# A helical minibinder against ribosomal protein uL23

The starting design is a 94-residue minibinder that lays its third helix against large ribosomal subunit protein uL23, with support from its first two helices. All structures and binding effects described here are predictions, not measurements.

Target sequence: MKSIDPRHYDVIVAPVVTEKSTMASEHNKVVFKVQGGATKPQIKEAVEKLFDVKVKSVNTLVRKGKTKAFRGTFGTQSDVKRAVVTLEEGHRIDVTTGL

Starting design: SPEDERAARELVAEAKRILRAVERLEREPPSEEKLSELRALLRRVDAAAARAKAEFKRTRSERFKQRFWRLLMLLQFLSEQVAVLIAADEARQQ

Predicted complex (target, then binder):
Amino acid sequence: MKSIDPRHYDVIVAPVVTEKSTMASEHNKVVFKVQGGATKPQIKEAVEKLFDVKVKSVNTLVRKGKTKAFRGTFGTQSDVKRAVVTLEEGHRIDVTTGL
Amino acid sequence: SPEDERAARELVAEAKRILRAVERLEREPPSEEKLSELRALLRRVDAAAARAKAEFKRTRSERFKQRFWRLLMLLQFLSEQVAVLIAADEARQQ
């Protein structure tokens, strides 16, 4: 009966692997690429609903797009908004859930 | 639908194979053979991610939409992990 709000899928774009977010590091912080217009409350709600966890805090930053060579061609990357999501104690996001 | 069930099963199986390959290769020392395997694995995981995204957009089932979305998140995470491993090993080979 109760379904996921379709807008939550739009807020969370992709997970990000960083030095602090590797599988061998802290499991209570997760980094996501998020939609540029997403606010901290929207990100918190989307993560909580999509992953069934409790979020302690959200920190956002915007990474400016860069030109980079890829397979011998140049491409311009758009600006990317990232969110560092800190989970409440005892909660973790396991991206392998459902395997 | 039967189409959704088959696609989800196939993607789960592929994701499991990719995950095991990543775990194995992560533990191996740098080598040209490892880099070759990692580059092939990157293409494989990116293809699986593209399929998961297509299935997410295609399905009319909320249940399968959520499943394909989670598979897409996993495969994108694995793609970035493989890319990080390639970059790290390339730095050591230079």

Along binder helix 3, W69 nestles among target Y9, I12, L50 and F51, and M73 meets target A14. Farther on, binder L74, F77 and E80 cover a surface formed by target P15, V17, V95, T96 and L99. From the flanks, binder V12 and K16 reach target L99, while binder F56 leans on target Y9.

## The face of helix 3

Here L74V/F77R sharply lowers predicted binding. The original side chains cover a nonpolar patch around target V95, and the mutant cannot be placed reliably on the target. Burying arginine's charge is a plausible cause, but the paired mutations cannot be judged separately. The starting design remains the running best.

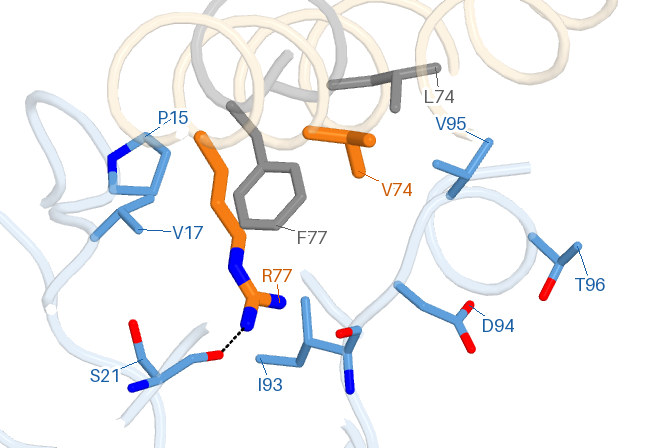
L74V/F77R near target P15, V17 and V95, with old side chains in gray, new ones in orange and target residues in blue. In every panel, a dashed line is a polar contact in that particular model; the description keeps to bonds found in a majority of the models.

When L74S is applied, binding to the target should strengthen. Leucine rests against target V95, T96 and L99; serine keeps the L99 contact and hydrogen-bonds to the V95 backbone. Binder A15, Q76 and L78 also gain contacts with target L99, P15 and T96, respectively, suggesting that the smaller side chain lets the helices settle closer. This mutant becomes the running best.

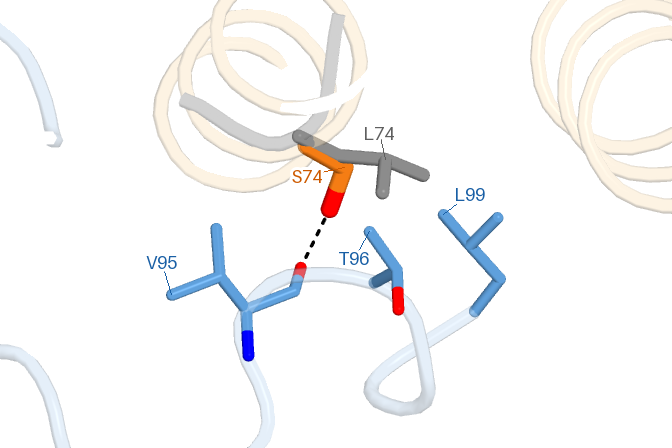
L74S beside target V95, T96 and L99.

For the E80W mutant, the predicted strength of binding shrinks greatly. Glutamate lies against target V17, whereas tryptophan leaves no dependable binding arrangement. The rigid indole may be too bulky for this spot, and E80 stays.

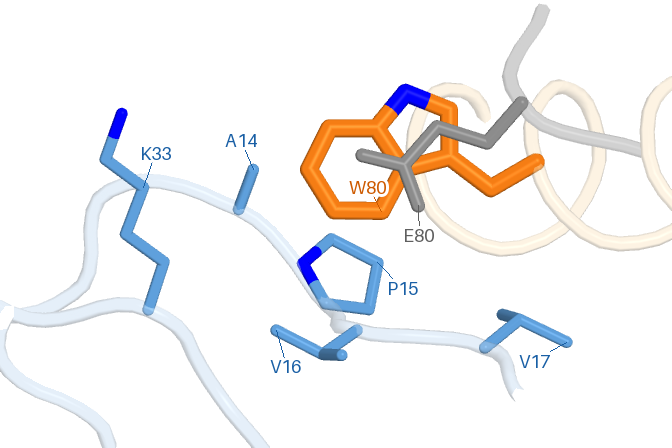
E80W near target P15, V16 and V17.

Here R70F/S74L lowers modelled binding steeply. In the running best, binder R70 touches target F51 and S74 bonds to the target backbone. The mutant has no well-defined placement. It undoes the favorable serine, so the phenylalanine's share of the loss is unknown, and neither mutation is kept.

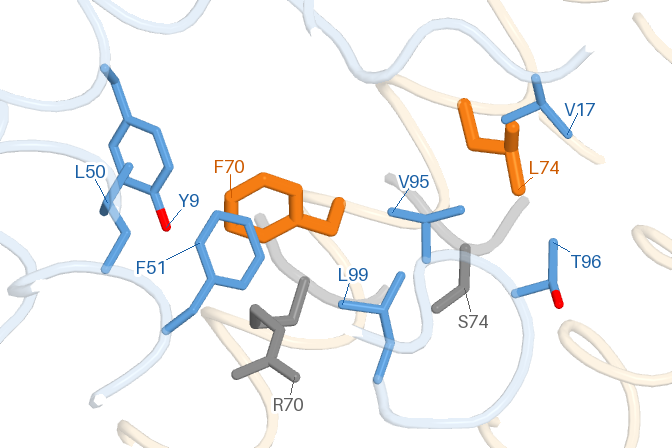
R70F/S74L with target L50, F51, V95 and L99.

## The Y9 flank and the central patch of the target

When F56Y is applied on helix 2, binding is expected to weaken. Both rings lie against target Y9, so the contacts do not explain the cost of the added hydroxyl. Phenylalanine is retained.

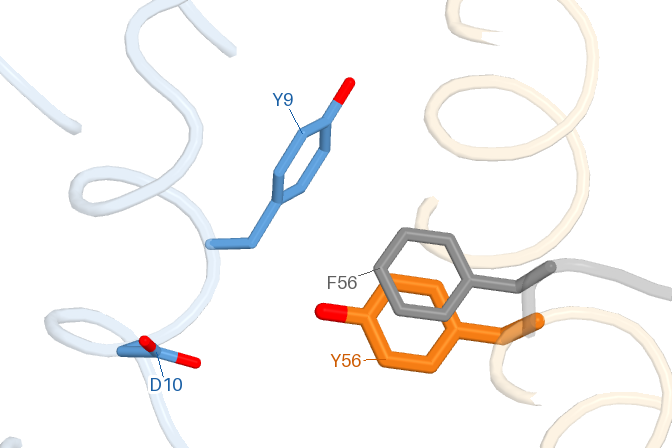
F56Y beside target Y9 and D10.

For K65G/S74P, computed binding falls far below the running best. Binder K65 only grazes target Y9, but S74 supplies the hydrogen bond to target V95, which proline cannot donate. Glycine and proline also tend to destabilize helices, which may explain why no convincing complex emerges. Both are discarded.

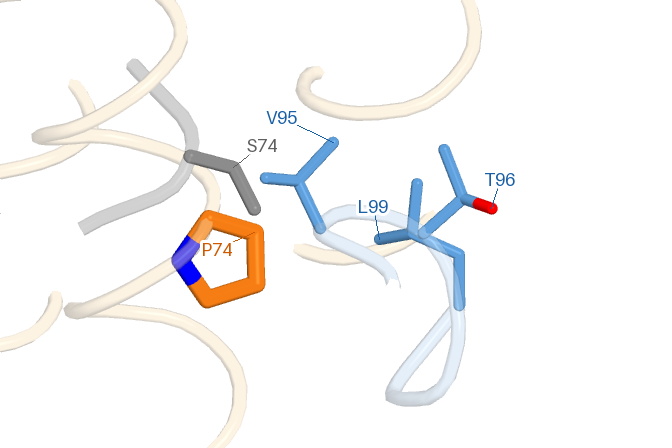
The S74P mutation near target V95, T96 and L99.

Here M73R greatly lowers predicted binding. Methionine sits against target A14 in the middle of the interface, and with arginine the binder's position becomes uncertain. These largely nonpolar surroundings probably offer little compensation for burying a charge, and M73 stays.

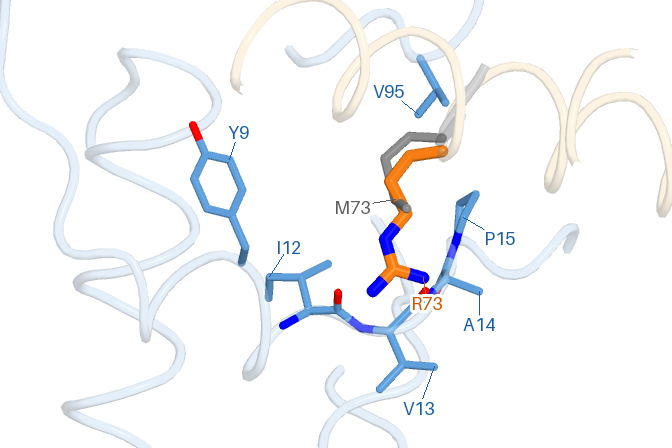
M73R laid onto the earlier design's pose, near target I12, A14 and P15.

When F77M is applied, binding should strengthen substantially. Methionine preserves the ring's contacts with target P15, V17 and V95 and exchanges T96 for D94. Binder L78 leaves target T96, but binder K65 settles against target Y9, and binder Q66 hydrogen-bonds to the backbone of target K49 and L50. A flexible nonpolar chain may let the whole helix seat better. F77M joins L74S in the running best.

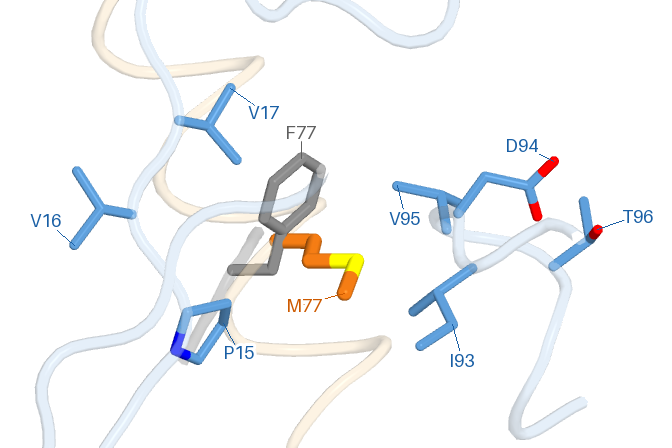
F77M among target P15, V17, D94 and V95.

## The target's C-terminal tail and the interface margins

For the S74N mutant, predicted affinity shrinks sharply. Serine now bonds to the backbone of target V95 and G98; asparagine touches V95 but bonds to T97 instead. Despite some gains elsewhere, binder M77 loses target V95 and binder E80 loses a backbone hydrogen bond with target V17. Polarity alone seems insufficient, as the longer amide apparently shifts the fit. Serine stays.

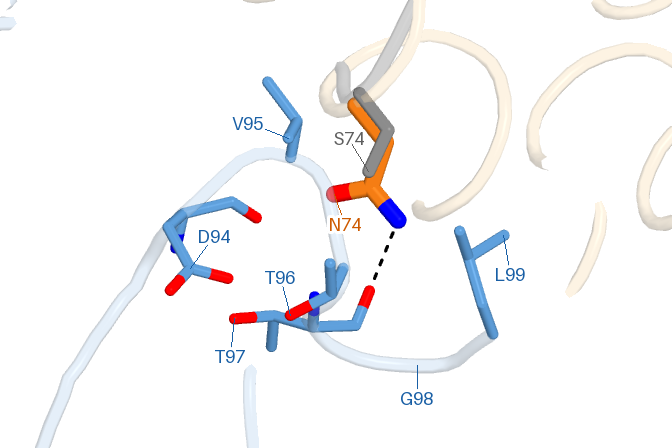
S74N beside target V95, T97 and G98.

Here K65W/E80L lowers computed binding severely. The original residues engage target Y9 and V17 at opposite ends of the interface, and the mutant finds no reliable seat. Leucine cannot replace glutamate's hydrogen bond and tryptophan may crowd Y9, though neither effect is isolated. The pair is dropped.

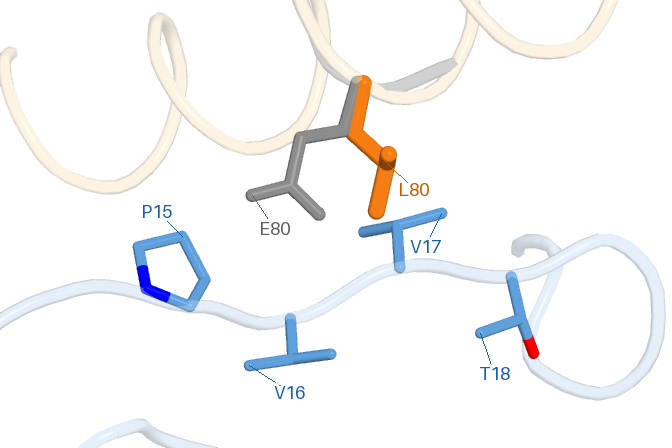
E80L laid onto the earlier design's pose, near target V16, V17 and T18.

When V12A is applied on helix 1, binding is expected to weaken greatly. Valine reaches target L99, while alanine makes no lasting contact. Binder A15 also loses L99, and binder K65 and Q66 lose their links to target Y9 and K49, respectively. Valine may therefore help set the binder's overall orientation, and it is retained.

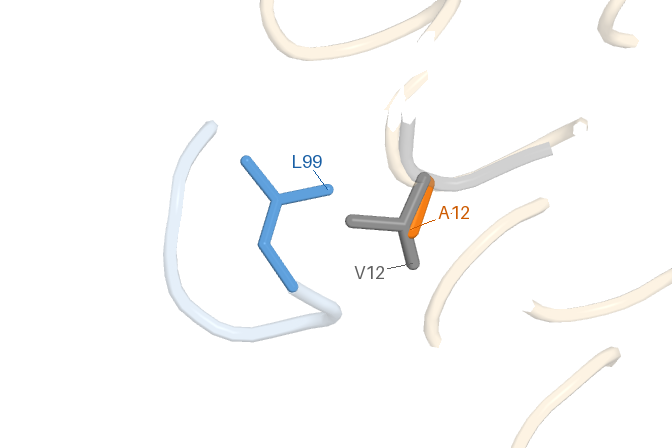
V12A beside target L99.

## The two ends of the helix 3 face

For K65T, the modelled strength of binding shrinks markedly. Threonine still touches target Y9, as lysine does, but binder Q66 loses hydrogen bonds to target Y9 and K49, and binder M73 moves from target F51 to A14. A bond gained between binder R70 and target L50 apparently does not compensate. The β-branched residue may disturb the local helix, and K65 stays.

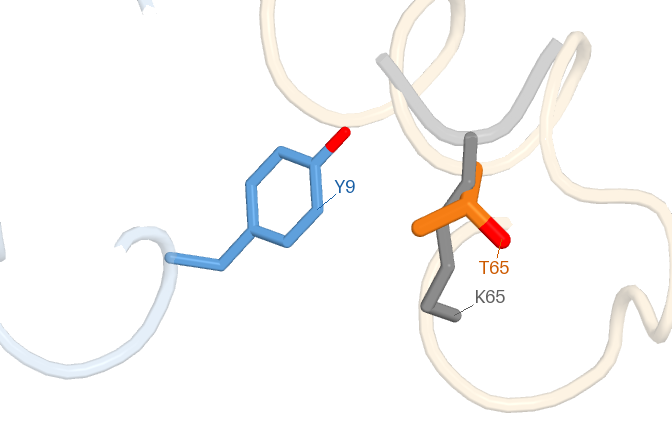
K65T beside target Y9.

Here W69F/E80Q raises predicted binding. Phenylalanine meets the same target residues as tryptophan: Y9, I12, L50 and F51. Glutamine keeps the backbone hydrogen bond to target V17, adds another to P15 and touches V16, plausibly because its amide can donate as well as accept. Binder R70 also bonds to target L50, and binder M73 regains target A14. Neither mutation can take sole credit, and both enter the running best.

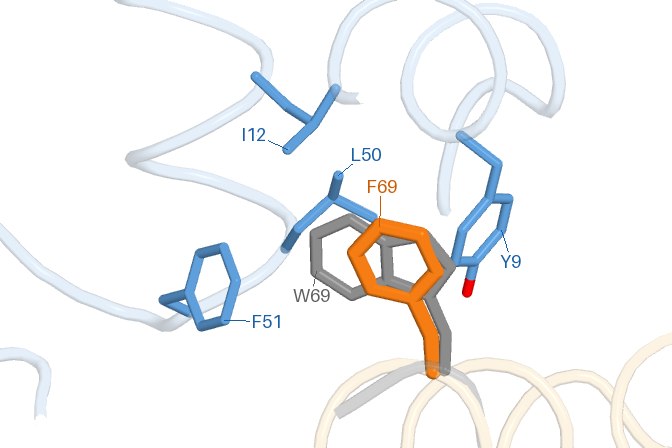
W69F among target Y9, I12, L50 and F51.

## Helix 1 and the nonpolar contacts of helix 3

When K16R is applied, binding should persist essentially unchanged. Both long, positively charged side chains rest against target L99, so the guanidinium appears to add little. The running best keeps lysine.

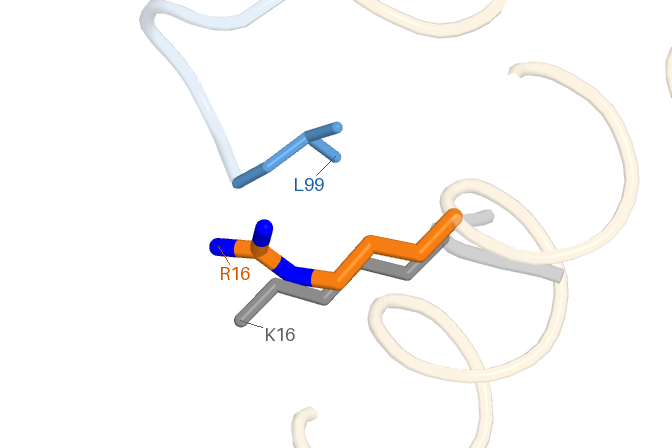
K16R beside target L99.

For M77F/Q81Y, predicted binding declines. Phenylalanine keeps methionine's contacts with target P15, V17 and V95 but trades D94 for S21. Binder Q81 only brushes target V95, whereas tyrosine reaches target T22 and M23, and binder L19 and L78 also meet M23. The wider footprint may fail to repay the loss of methionine, although tyrosine's own effect is unresolved. Neither is carried forward.

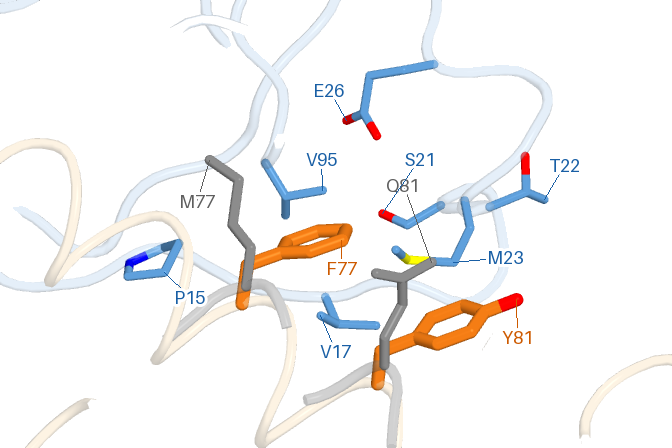
M77F/Q81Y with target P15, V17, S21, T22 and M23.

Here F69W/M77T lowers computed binding by a wide margin. Tryptophan retains phenylalanine's partners, but threonine holds only target V17 and V95, giving up P15 and D94. Its short reach is a likely cause, though the larger ring at binder position 69 may contribute. The running best is unchanged.

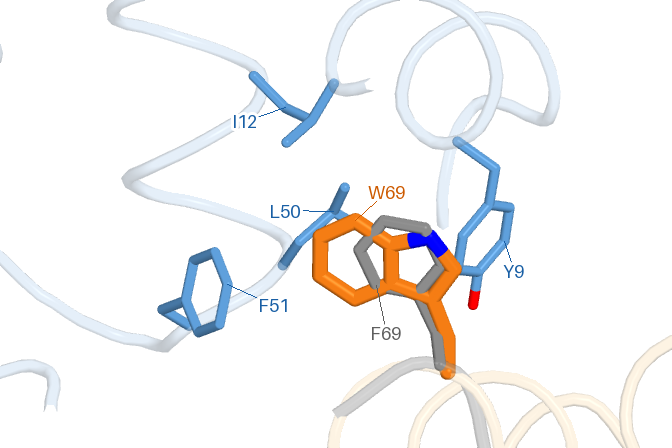
F69W among target Y9, I12, L50 and F51.

When Q76M is applied, binding is expected to hold about steady. Glutamine touches target P15, and methionine extends this contact to A14. The extra nonpolar contact brings no evident benefit, so Q76 stays.

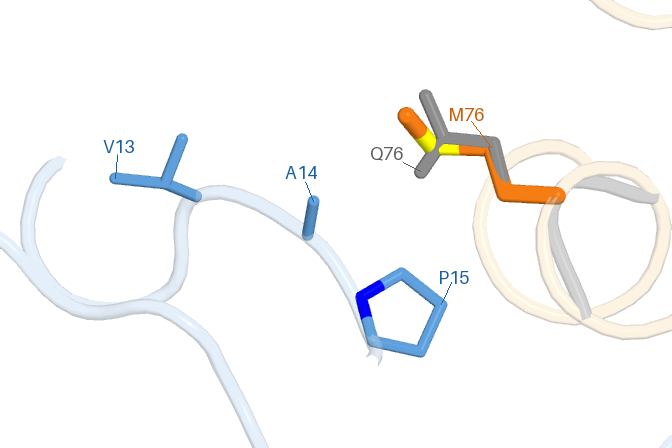
Q76M near target V13, A14 and P15.

For the E26Q mutant, the predicted strength of binding persists. Neither side chain makes sustained contact with the target from this helix 1 position, which probably explains why removing the charge matters little. The mutation is not adopted.

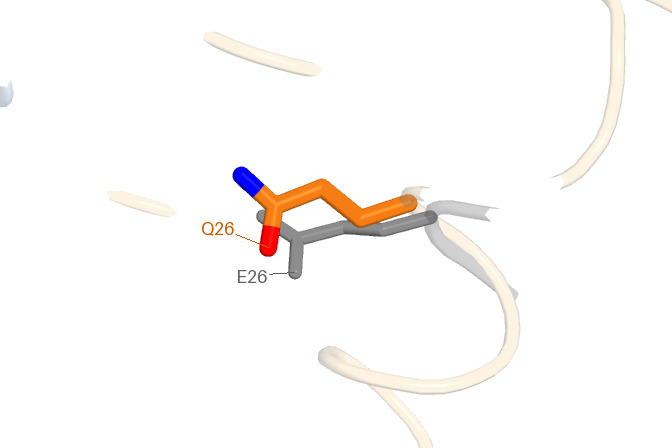
E26Q, with no target residue close enough to be drawn.

## The assembled interface

The best design overall carries W69F/L74S/F77M/E80Q. It is predicted to bind far better than the starting design, and its interface is modelled with confidence.

Final design: SPEDERAARELVAEAKRILRAVERLEREPPSEEKLSELRALLRRVDAAAARAKAEFKRTRSERFKQRFFRLLMSLQMLSQQVAVLIAADEARQQ

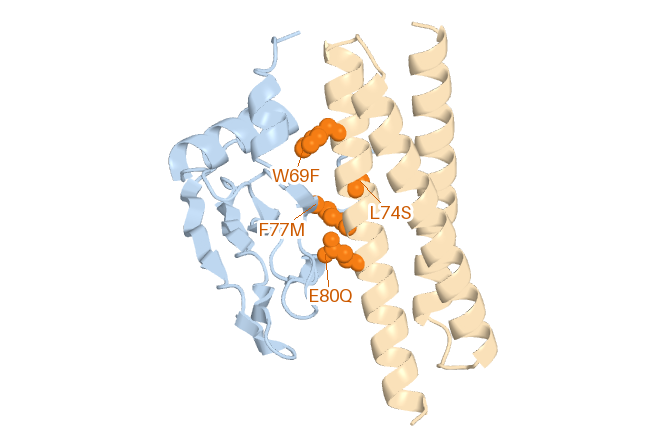
The whole final complex, with the target in pale blue, the binder in pale orange and side chains that differ from the start as orange spheres.

The predictions favor a helix that covers the target's nonpolar patches while hydrogen-bonding to its exposed backbone. On the binder, the nonpolar cover comes from an aromatic ring at 69, facing target Y9, I12, L50 and F51, and from flexible methionines at 73 and 77, around target P15. The hydrogen bonds come from Q66 and R70, a small serine at 74 against the target's tail, and a polar side chain at 80, where glutamine is favored in combination with F69. Binder V12, F56 and K65 are worth preserving at the margins, even though V12 is not among the final design's direct contacts.

The predictions disfavor arginine at binder position 73, asparagine at 74 and tryptophan at 80. Paired mutations also suggest avoiding charged or short polar residues at 77 and helix breakers along helix 3. A larger footprint alone does not improve predicted binding, which appears to depend more on side chains that let the helix sit close and keep its bonds to the target backbone.